The target was the 3-hydroxymyristoyl/3-hydroxydecanoyl-(acyl carrier protein) dehydratase from Acinetobacter.

Target sequence, possibly a single domain: MSAYIPHSNLIKSNDQQFLFSARLDAGLKAFAGHFPNCPVFPGVAQIAMVKAIVEEHFANFQDLEKIEQLRFQGFIFPEQDIFIQIEPQDHSIQFKVSNAMQEPLASGRMMFKTQLAAQSTMSTQHASSQELMH

Starting nanobody, numbered sequentially along the chain: EVQLQASGGGLVQPGGSLRLSCAASGITGRITAMSWYRQAPGKQREVVATINSNGGTYYQDSVEGRFTISRDMAKNTVYLQMNSLKPEDTAVYFCNAFVPGEPPKGYWGQGTQVTVSS

The two are predicted to dock like this:
């Protein structure tokens, strides 16, 4: 079954930075219709790819609100290897997409809703052991 | 308690081979990637190879073709077969297990010394 976006593999991580790689298999559905005789990985698919990494690996970042400073700086083609650097912060994730020569292809900052709803219910901040058992 | 037990290091001549192993225990989440890193004296720790749960691998350029990373999923154990060893491969080798979550967490082993010398 053809996937819409590539699977991403973790390469390395430290306390602040996580590096993933992906191979843009020509059979990816995101290339369909984009475009005859000149397939390009579209910007919406690039965003979907980064969001999928966040959802799979960074569960504390939920409810994406917006993306700031979004830049698409180069085209991404079939059979290309790309690298996705993720740098999480308090309520945001900085991402940078590059090729194998470390040239920039895309970048931006994903902004997530704060955990203020949990904070605004502060009477439950030290949830009972019953909640921990659920 | 979480433990990553790395073994298999030692002294070997240039051109020789070693096989490192690292068994992970006490981890309650899914391990989605396991890696080998190395650190030579006075240098920053650097990734050598990573294997993801889907089988995808990454190798540092300087070791590709000489080193092979593999995983026994039933034993939560990662291996590094190191062939054609060179003096520049001399380092302490550390294993790492990555568990996604809130927050994501990387667990480190204590390391095993590899020395490539005449």
């Amino acid at each position: 079954m053809s996937a819409y976006i590539p699977h991403s593999n973790l390469i390395k991580s430290n306390d602040q930075q996580f590096l993933f790689s992906a191979r843009l298999d020509a059979g990816l559905k995101a290339f369909a219709g984009h475009f005859p005789n000149c397939p390009v990985f579209p910007g919406v698919a690039q965003i979907a790819m980064v969001k999928a990494i966040v959802e799979e690996h960074f569960a504390n970042f939920q409810d994406l609100e917006k993306i700031e400073q979004l830049r698409f700086q180069g085209f991404i083609f079939p059979e290309q290897d790309i690298f996705i650097q993720i740098e999480p912060q308090d309520h945001s994730i900085q991402f940078k997409v590059s090729n194998a020569m470390q040239e920039p292809l895309a970048s931006g900052r994903m902004m997530f809703k704060t955990q203020l709803a949990a904070q605004s219910t502060m009477s439950t901040q030290h949830a009972s052991s019953q909640e921990l058992m659920h | 308690e979480v433990q990553l037990q790395a073994s298999g290091g030692g002294l070997v001549q240039p051109g020789g081979s070693l096989r490192l192993s690292c068994a992970a225990s006490g981890i309650t989440g899914r391990i989605t990637a396991m890696s080998w890193y190395r650190q030579a004296p006075g240098k920053q720790r650097e990734v050598v190879a990573t294997i993801n749960s889907n089988g995808g691998t990454y190798y540092q350029d300087s070791v590709e073709g000489r080193f092979t990373i593999s995983r026994d999923m039933a034993k939560n154990t990662v291996y590094l077969q190191m062939n054609s060893l060179k003096p520049e491969d001399t380092a302490v080798y550390f294993c790492n297990a990555f568990v996604p979550g809130e927050p994501p967490k990387g667990y480190w082993g204590q390391g095993t010394q590899v020395t490539v010398s005449s």

All structures were computed, and every effect on binding is a prediction from the modelled interface, not a measurement.

## Step 1: p.Asn52Tyr

In the starting design, the initial template, CDR2 residue Asn52 lay against target Asn9 and hydrogen-bonded to the backbone of target Leu10. With p.Asn52Tyr, the binder was predicted to fall far short of the template. It had no reliable placement on the target. A short amide can bond to a strand backbone at close range, and the much longer tyrosine probably could not reproduce that geometry.

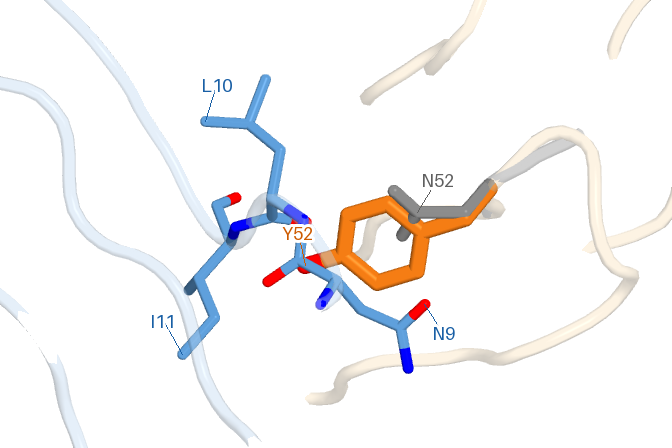
Binder p.Asn52Tyr laid onto the template's pose near target Asn9, Leu10 and Ile11, with the old side chain gray, the new one orange and target residues blue. These views use one predicted model apiece and draw its polar contacts as dashes; the discussion ignores those that don't recur across predictions.

## Step 2: p.Tyr58Asp

The binder's Tyr58, also in CDR2, rested on target Ile11. Swapped into the template, p.Tyr58Asp severely impaired predicted binding. The model could not settle on a pose. An aromatic ring offers isoleucine a broad nonpolar face, which a short, charged aspartate presumably could not supply.

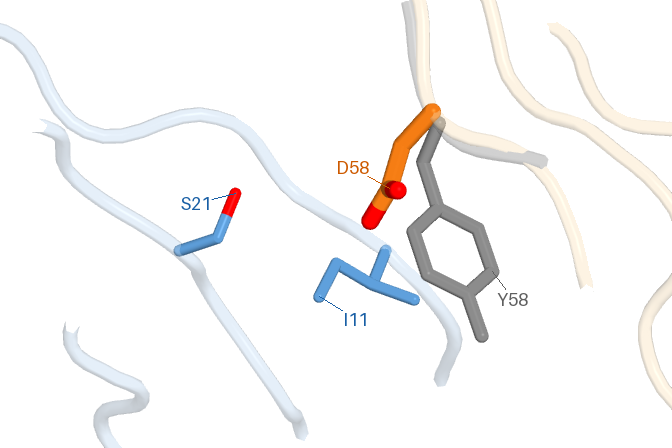
Binder p.Tyr58Asp laid onto the template's pose, with target Ile11 and Ser21.

## Step 3: p.Gly101Ala

Gly101 in the binder's CDR3 formed a main-chain hydrogen bond with the backbone of Ala59, in a target loop. The expected effect of p.Gly101Ala on affinity was detrimental, and the complex became uncertain. Alanine retains the same backbone bonding groups, so its methyl may have crowded the contact or disfavored a loop conformation open to glycine.

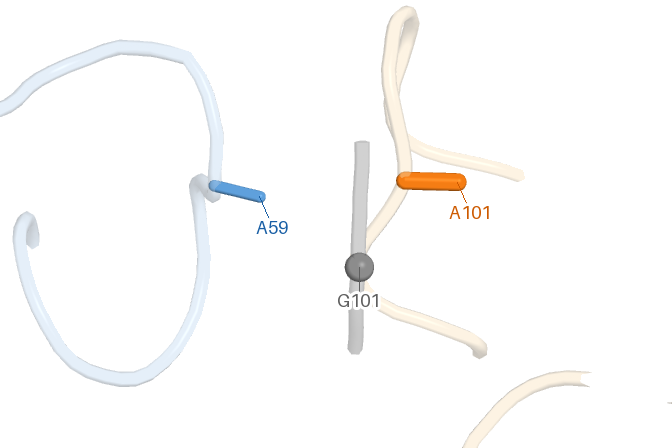
Binder p.Gly101Ala, with target Ala59.

## Step 4: p.Thr32Ile

CDR1 residue Thr32 only grazed target His57. When p.Thr32Ile was assessed, the binder badly underperformed the template in the prediction. No dependable pose emerged. So light a contact does not explain the size of the loss, though the hydroxyl or the smaller bulk of threonine may have mattered.

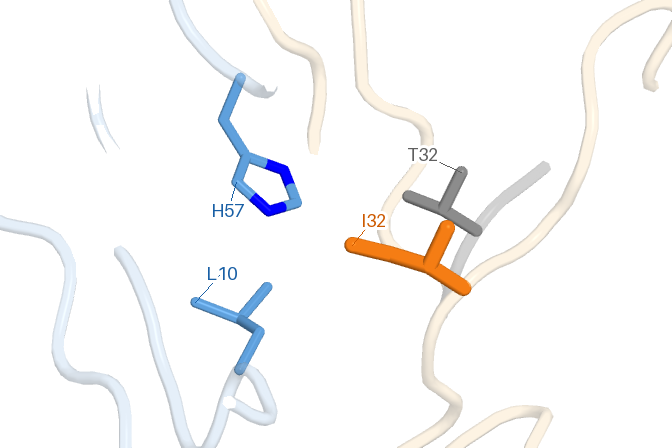
Binder p.Thr32Ile, with target Leu10 and His57.

## Step 5: p.Gly56Leu

The binder's Gly56, in CDR2, made marginal contact with target Asn9. Introducing p.Gly56Leu sharply weakened modelled binding and left the binder's position unresolved. Glycine often permits tight turns, so leucine may have distorted the loop that presented binder Asn52 and Asn54 to the target.

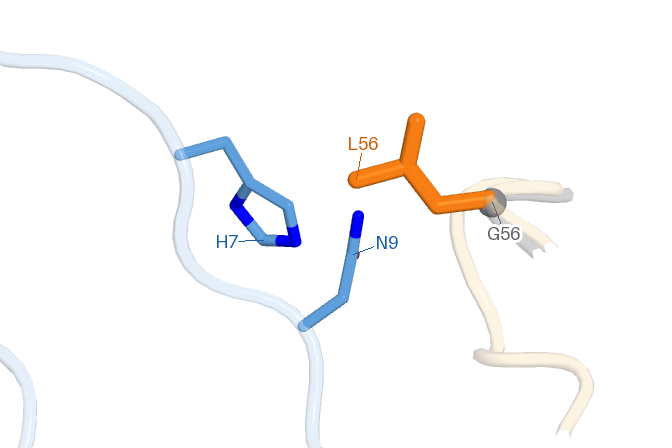
Binder p.Gly56Leu laid onto the template's pose, with target His7 and Asn9.

## Step 6: p.Asn52Gln

The template still had Asn52 touching target Asn9 and bonding to the backbone of target Leu10. The predicted effect of p.Asn52Gln on affinity was strongly detrimental. Again there was no trustworthy pose. Glutamine keeps the amide but carries it one methylene farther out. Together with the tyrosine result, this suggested that the site needed asparagine's exact reach, and that polarity alone was insufficient.

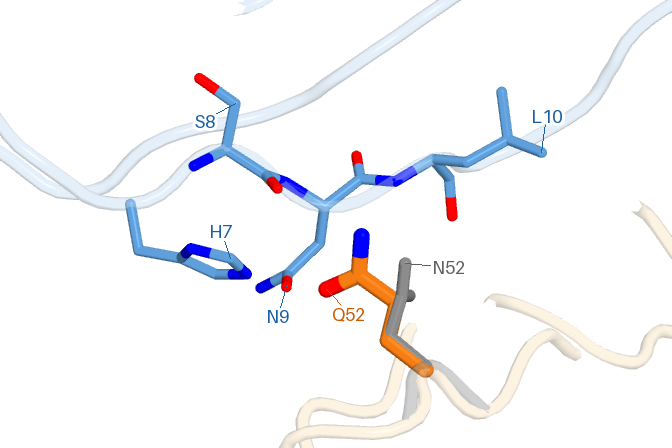
Binder p.Asn52Gln laid onto the template's pose, with target His7, Ser8, Asn9 and Leu10.

## Step 7: p.Tyr58Asn

Here p.Tyr58Asn replaced the CDR2 ring that covered target Ile11 with a neutral amide. The resulting binder was computed to perform far below the template, and it could not be placed with confidence. Since asparagine fared as aspartate had, negative charge was unlikely to be the whole problem. Both lacked the ring's nonpolar surface.

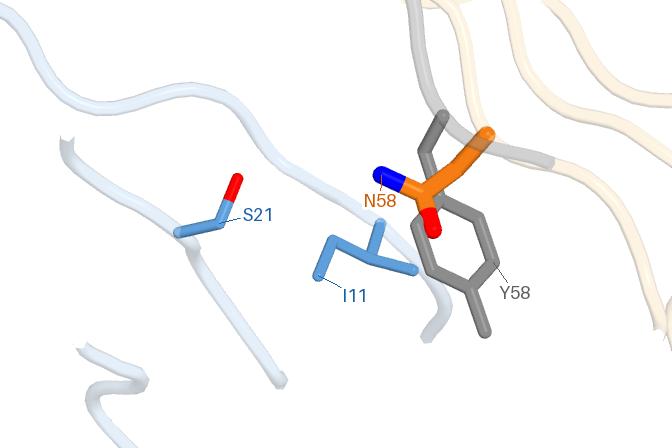
Binder p.Tyr58Asn, with target Ile11 and Ser21.

## Step 8: p.Glu102Leu

Glu102, in the binder's CDR3, leaned against target Asn60. Swapped into the template, p.Glu102Leu boosted predicted binding, and this variant became the template.

The pose shifted, and Leu102 contacted target Ala59, Pro88, Asp90, His91, Ile93 and Phe112. Binder Thr32 gained a hydrogen bond to target His57, and binder Ser53 gained one to target Glu56. Binder Thr50 moved its packing from target Ile11 to Leu10. Leucine plausibly suited this partly nonpolar patch better than a carboxylate, which is costly to bury, although the gain could not be separated from the wider rearrangement.

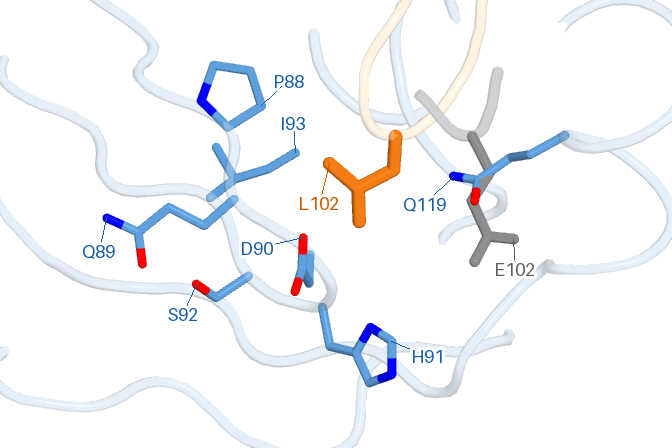
Binder p.Glu102Leu, with the old binder laid onto the new pose beside target Pro88, Gln89, Asp90, His91, Ser92, Ile93 and Gln119.

## Step 9: p.Pro100Leu

CDR3 residue Pro100 sat against His57, in a helix of the target. The computed effect of p.Pro100Leu on affinity was heavily detrimental, with no well-defined complex. Proline both restrains the backbone and provides a compact surface for packing. Leucine kept the nonpolar character but probably lost the shape or rigidity that this loop needed.

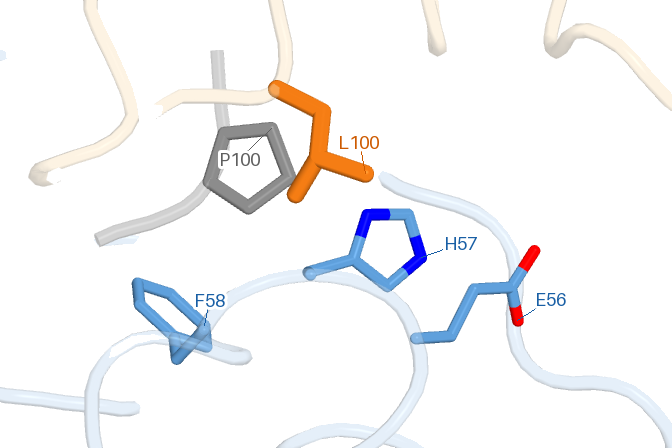
Binder p.Pro100Leu, with target Glu56, His57 and Phe58.

## Step 10: p.Phe98Tyr

The binder's Phe98, in CDR3, nestled among target Leu10, Phe18 and His57. With p.Phe98Tyr, the binder was predicted to outperform the template by a wide margin, and the mutation was carried forward.

Tyr98 kept those ring contacts and added a hydrogen bond to target His57. The pose shifted again. Binder Asn54 bonded to target Asn9, binder Gly101 regained its backbone bond with target Ala59, and binder Leu102 met target Asn60. The contacts that binder Thr32, Thr50 and Ser53 had acquired in step 8 disappeared. Tyrosine likely suited this mixed site because its ring covered the hydrophobic residues while its hydroxyl could engage the histidine.

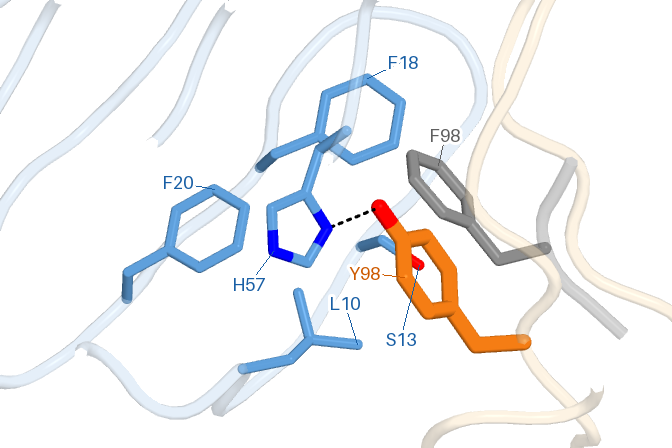
Binder p.Phe98Tyr, with target Leu10, Ser13, Phe18, Phe20 and His57.

## Step 11: p.Pro103Ser

Pro103, in the binder's CDR3, just brushed target Asn60. Placed in the template, p.Pro103Ser improved modelled binding, and this variant became the new template.

Ser103 itself made only faint contact with target His57 and Asn60, but its neighbors changed. Binder Gly101 exchanged a backbone hydrogen bond with target His57 for one with Glu56, and binder Leu102 formed backbone bonds with target Ala59 and Asn60. Removing the proline ring probably freed CDR3 to align its main chain with the target's.

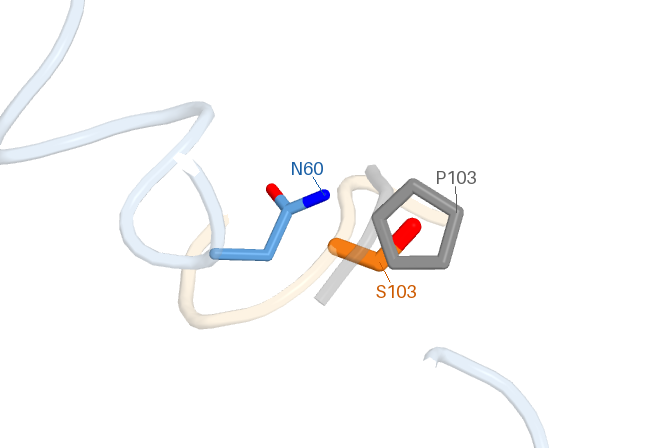
Binder p.Pro103Ser, with target Asn60.

## Step 12: p.Thr50Tyr

CDR2 residue Thr50 both touched target Ile11 and hydrogen-bonded to its backbone. The expected effect of p.Thr50Tyr on affinity was severely detrimental. The model found no convincing pose. Tyrosine also has a hydroxyl, but at the end of a large ring, probably too far out to make the same bond and too bulky for this close approach.

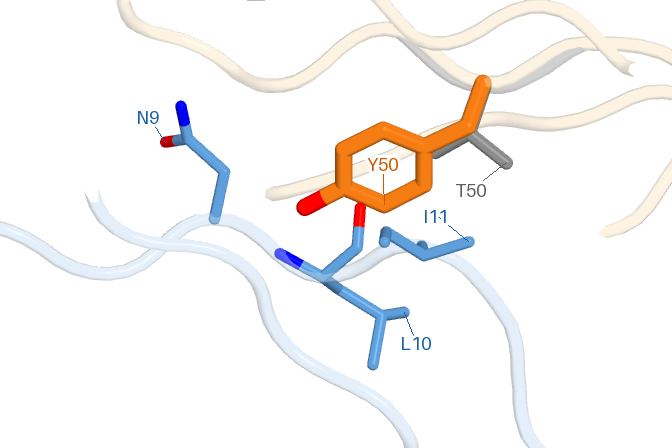
Binder p.Thr50Tyr laid onto the template's pose, with target Asn9, Leu10 and Ile11.

## Step 13: p.Tyr98Phe

The template's Tyr98 contacted target Leu10, Phe18 and His57 and hydrogen-bonded to the histidine. The binder carrying the reversion p.Tyr98Phe performed far worse than the template in the prediction.

Phe98 still touched target Leu10 and Phe18 but lost His57, and the pose shifted. Binder Gly101 switched its backbone bond from target Glu56 back to His57, while binder Leu102 lost its backbone bonds with target Ala59 and Asn60. As only a hydroxyl had been removed, that group appeared to hold CDR3 in register, even with Ser103 present.

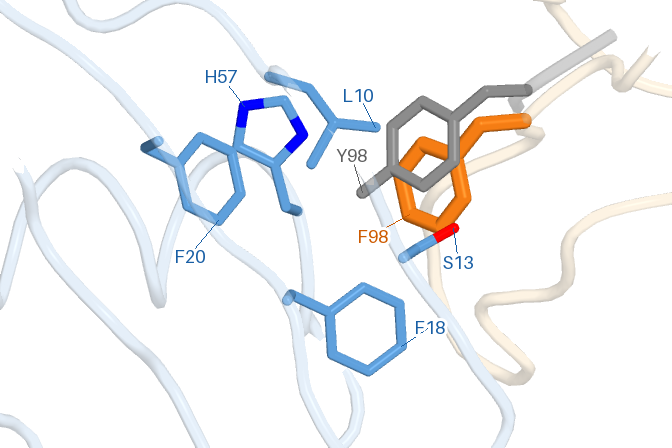
Binder p.Tyr98Phe, with target Leu10, Ser13, Phe18, Phe20 and His57.

## Step 14: p.Tyr58Val

Binder Tyr58 still lay over target Ile11. Swapped into the template, p.Tyr58Val greatly impaired predicted binding, and the pose was uncertain. Valine is hydrophobic, yet it did not stand in for tyrosine any more than aspartate or asparagine had. All three are short, which pointed to a need for the ring's reach and area.

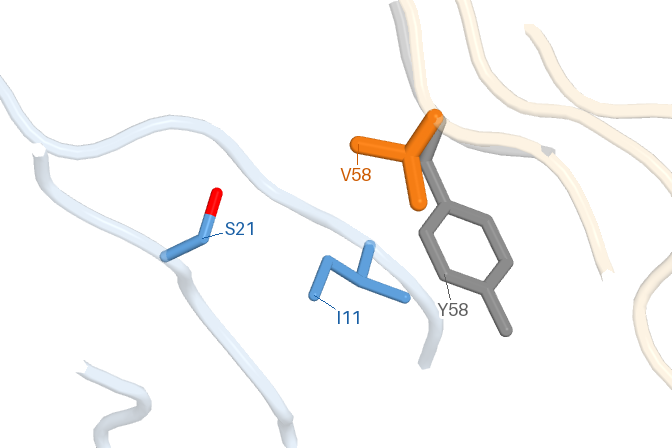
Binder p.Tyr58Val laid onto the template's pose, with target Ile11 and Ser21.

## Step 15: p.Thr50Asn

The mutation p.Thr50Asn put another small polar side chain where binder Thr50 had gripped target Ile11 and its backbone. The computed effect on affinity was strongly detrimental. The binder adopted a different pose, in which Asn50 touched target Thr114 and bonded to its backbone. These new contacts did not compensate, and the amide apparently could not mimic threonine's closely spaced hydroxyl and methyl.

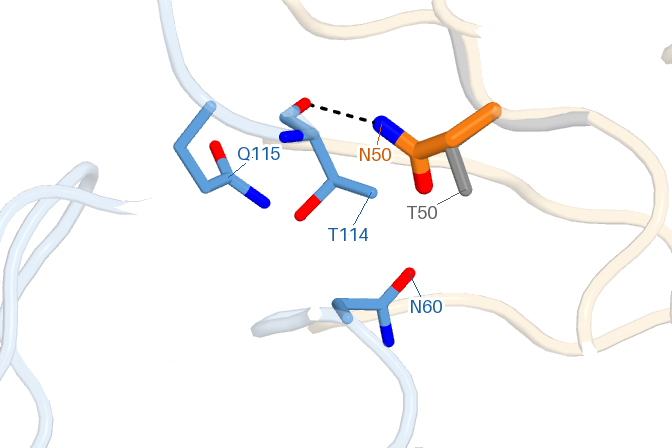
Binder p.Thr50Asn, with the old binder laid onto the new pose beside target Asn60, Thr114 and Gln115.

## Step 16: p.Thr50Val

In p.Thr50Val, the binder residue bonded to the backbone of target Ile11 kept nearly the same shape but traded its hydroxyl for a methyl. This binder was predicted to trail the template by a long way, and it had no credible pose. Size could hardly be the cause. Read alongside tyrosine and asparagine, valine suggested that the site required a hydroxyl at threonine's particular distance from the main chain.

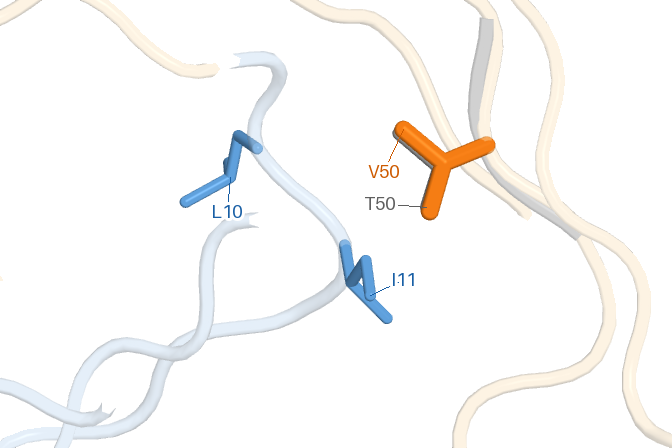
Binder p.Thr50Val laid onto the template's pose, with target Leu10 and Ile11.

## Step 17: p.Leu102Met

Binder Leu102 now rested against target Ala59 and Asn60 and shared backbone hydrogen bonds with both. Introduced into the template, p.Leu102Met sharply reduced modelled binding.

Met102 held no persistent contact with the target, the pose shifted, and binder Gly101 lost its backbone bond with target Glu56. With leucine favored over both glutamate and methionine, its compact, branched shape may have mattered as well as its hydrophobicity.

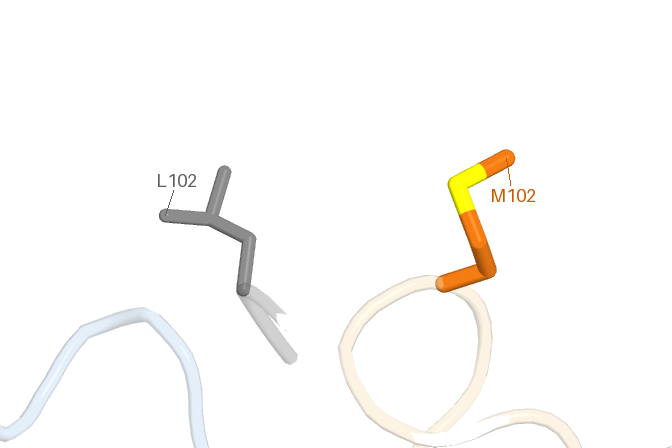
Binder p.Leu102Met, with the old binder laid onto the new pose and no target residue close enough to be drawn.

## The resulting design

The best design was the template from step 11, which combined p.Phe98Tyr, p.Glu102Leu and p.Pro103Ser. Its interface was modelled with confidence, and it was predicted to bind far better than the starting nanobody.

Final sequence: EVQLQASGGGLVQPGGSLRLSCAASGITGRITAMSWYRQAPGKQREVVATINSNGGTYYQDSVEGRFTISRDMAKNTVYLQMNSLKPEDTAVYFCNAYVPGLSPKGYWGQGTQVTVSS

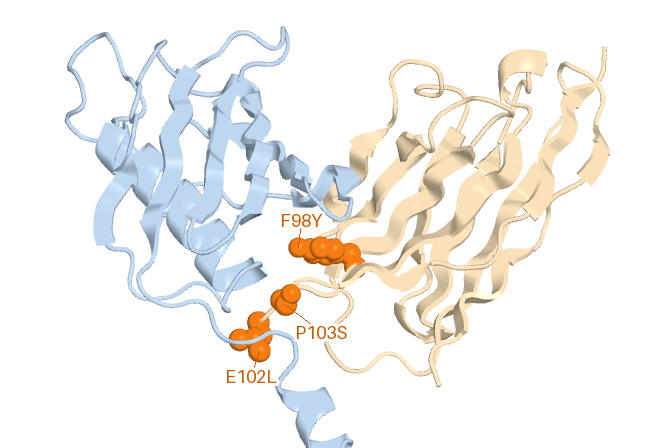
The whole final complex, with the target pale blue, the binder pale orange and the side chains that differ from the start shown as orange spheres.

## What the predictions favored

Along the target strand from Asn9 to Ser13, the predictions favored precisely sized partners. Binder Thr50 offered a short hydroxyl side chain to the backbone of Ile11, Asn52 offered a short amide to the backbone of Leu10, and Tyr58 laid a broad ring over Ile11. Other binder contacts there were never varied: Ala33 with target Leu10, Asn54 with Asn9, framework Tyr37 and Val47 with Lys12, and Tyr37 with the Ser13 backbone.

At target Leu10, Phe18 and His57, the strongest gain in predicted binding came from a ring with a hydroxyl, binder Tyr98. Along target Glu56 to Asn60, the models favored a CDR3 able to pair backbone with backbone, with Pro100 against the histidine, glycine at 101, a branched nonpolar leucine at 102 and serine in place of proline at 103. Binder Pro104, also untested, covered target Phe18 and Phe58. The contacts of Leu102 around target Pro88 did not persist and were a poor basis for further design.

The predictions argued against replacing binder Thr50 or Asn52 even with close relatives, shortening Tyr58, removing the Tyr98 hydroxyl, or putting a long unbranched side chain at 102. They also disfavored added bulk at Thr32, Gly56, Pro100 and Gly101, even where the original residue hardly met the target.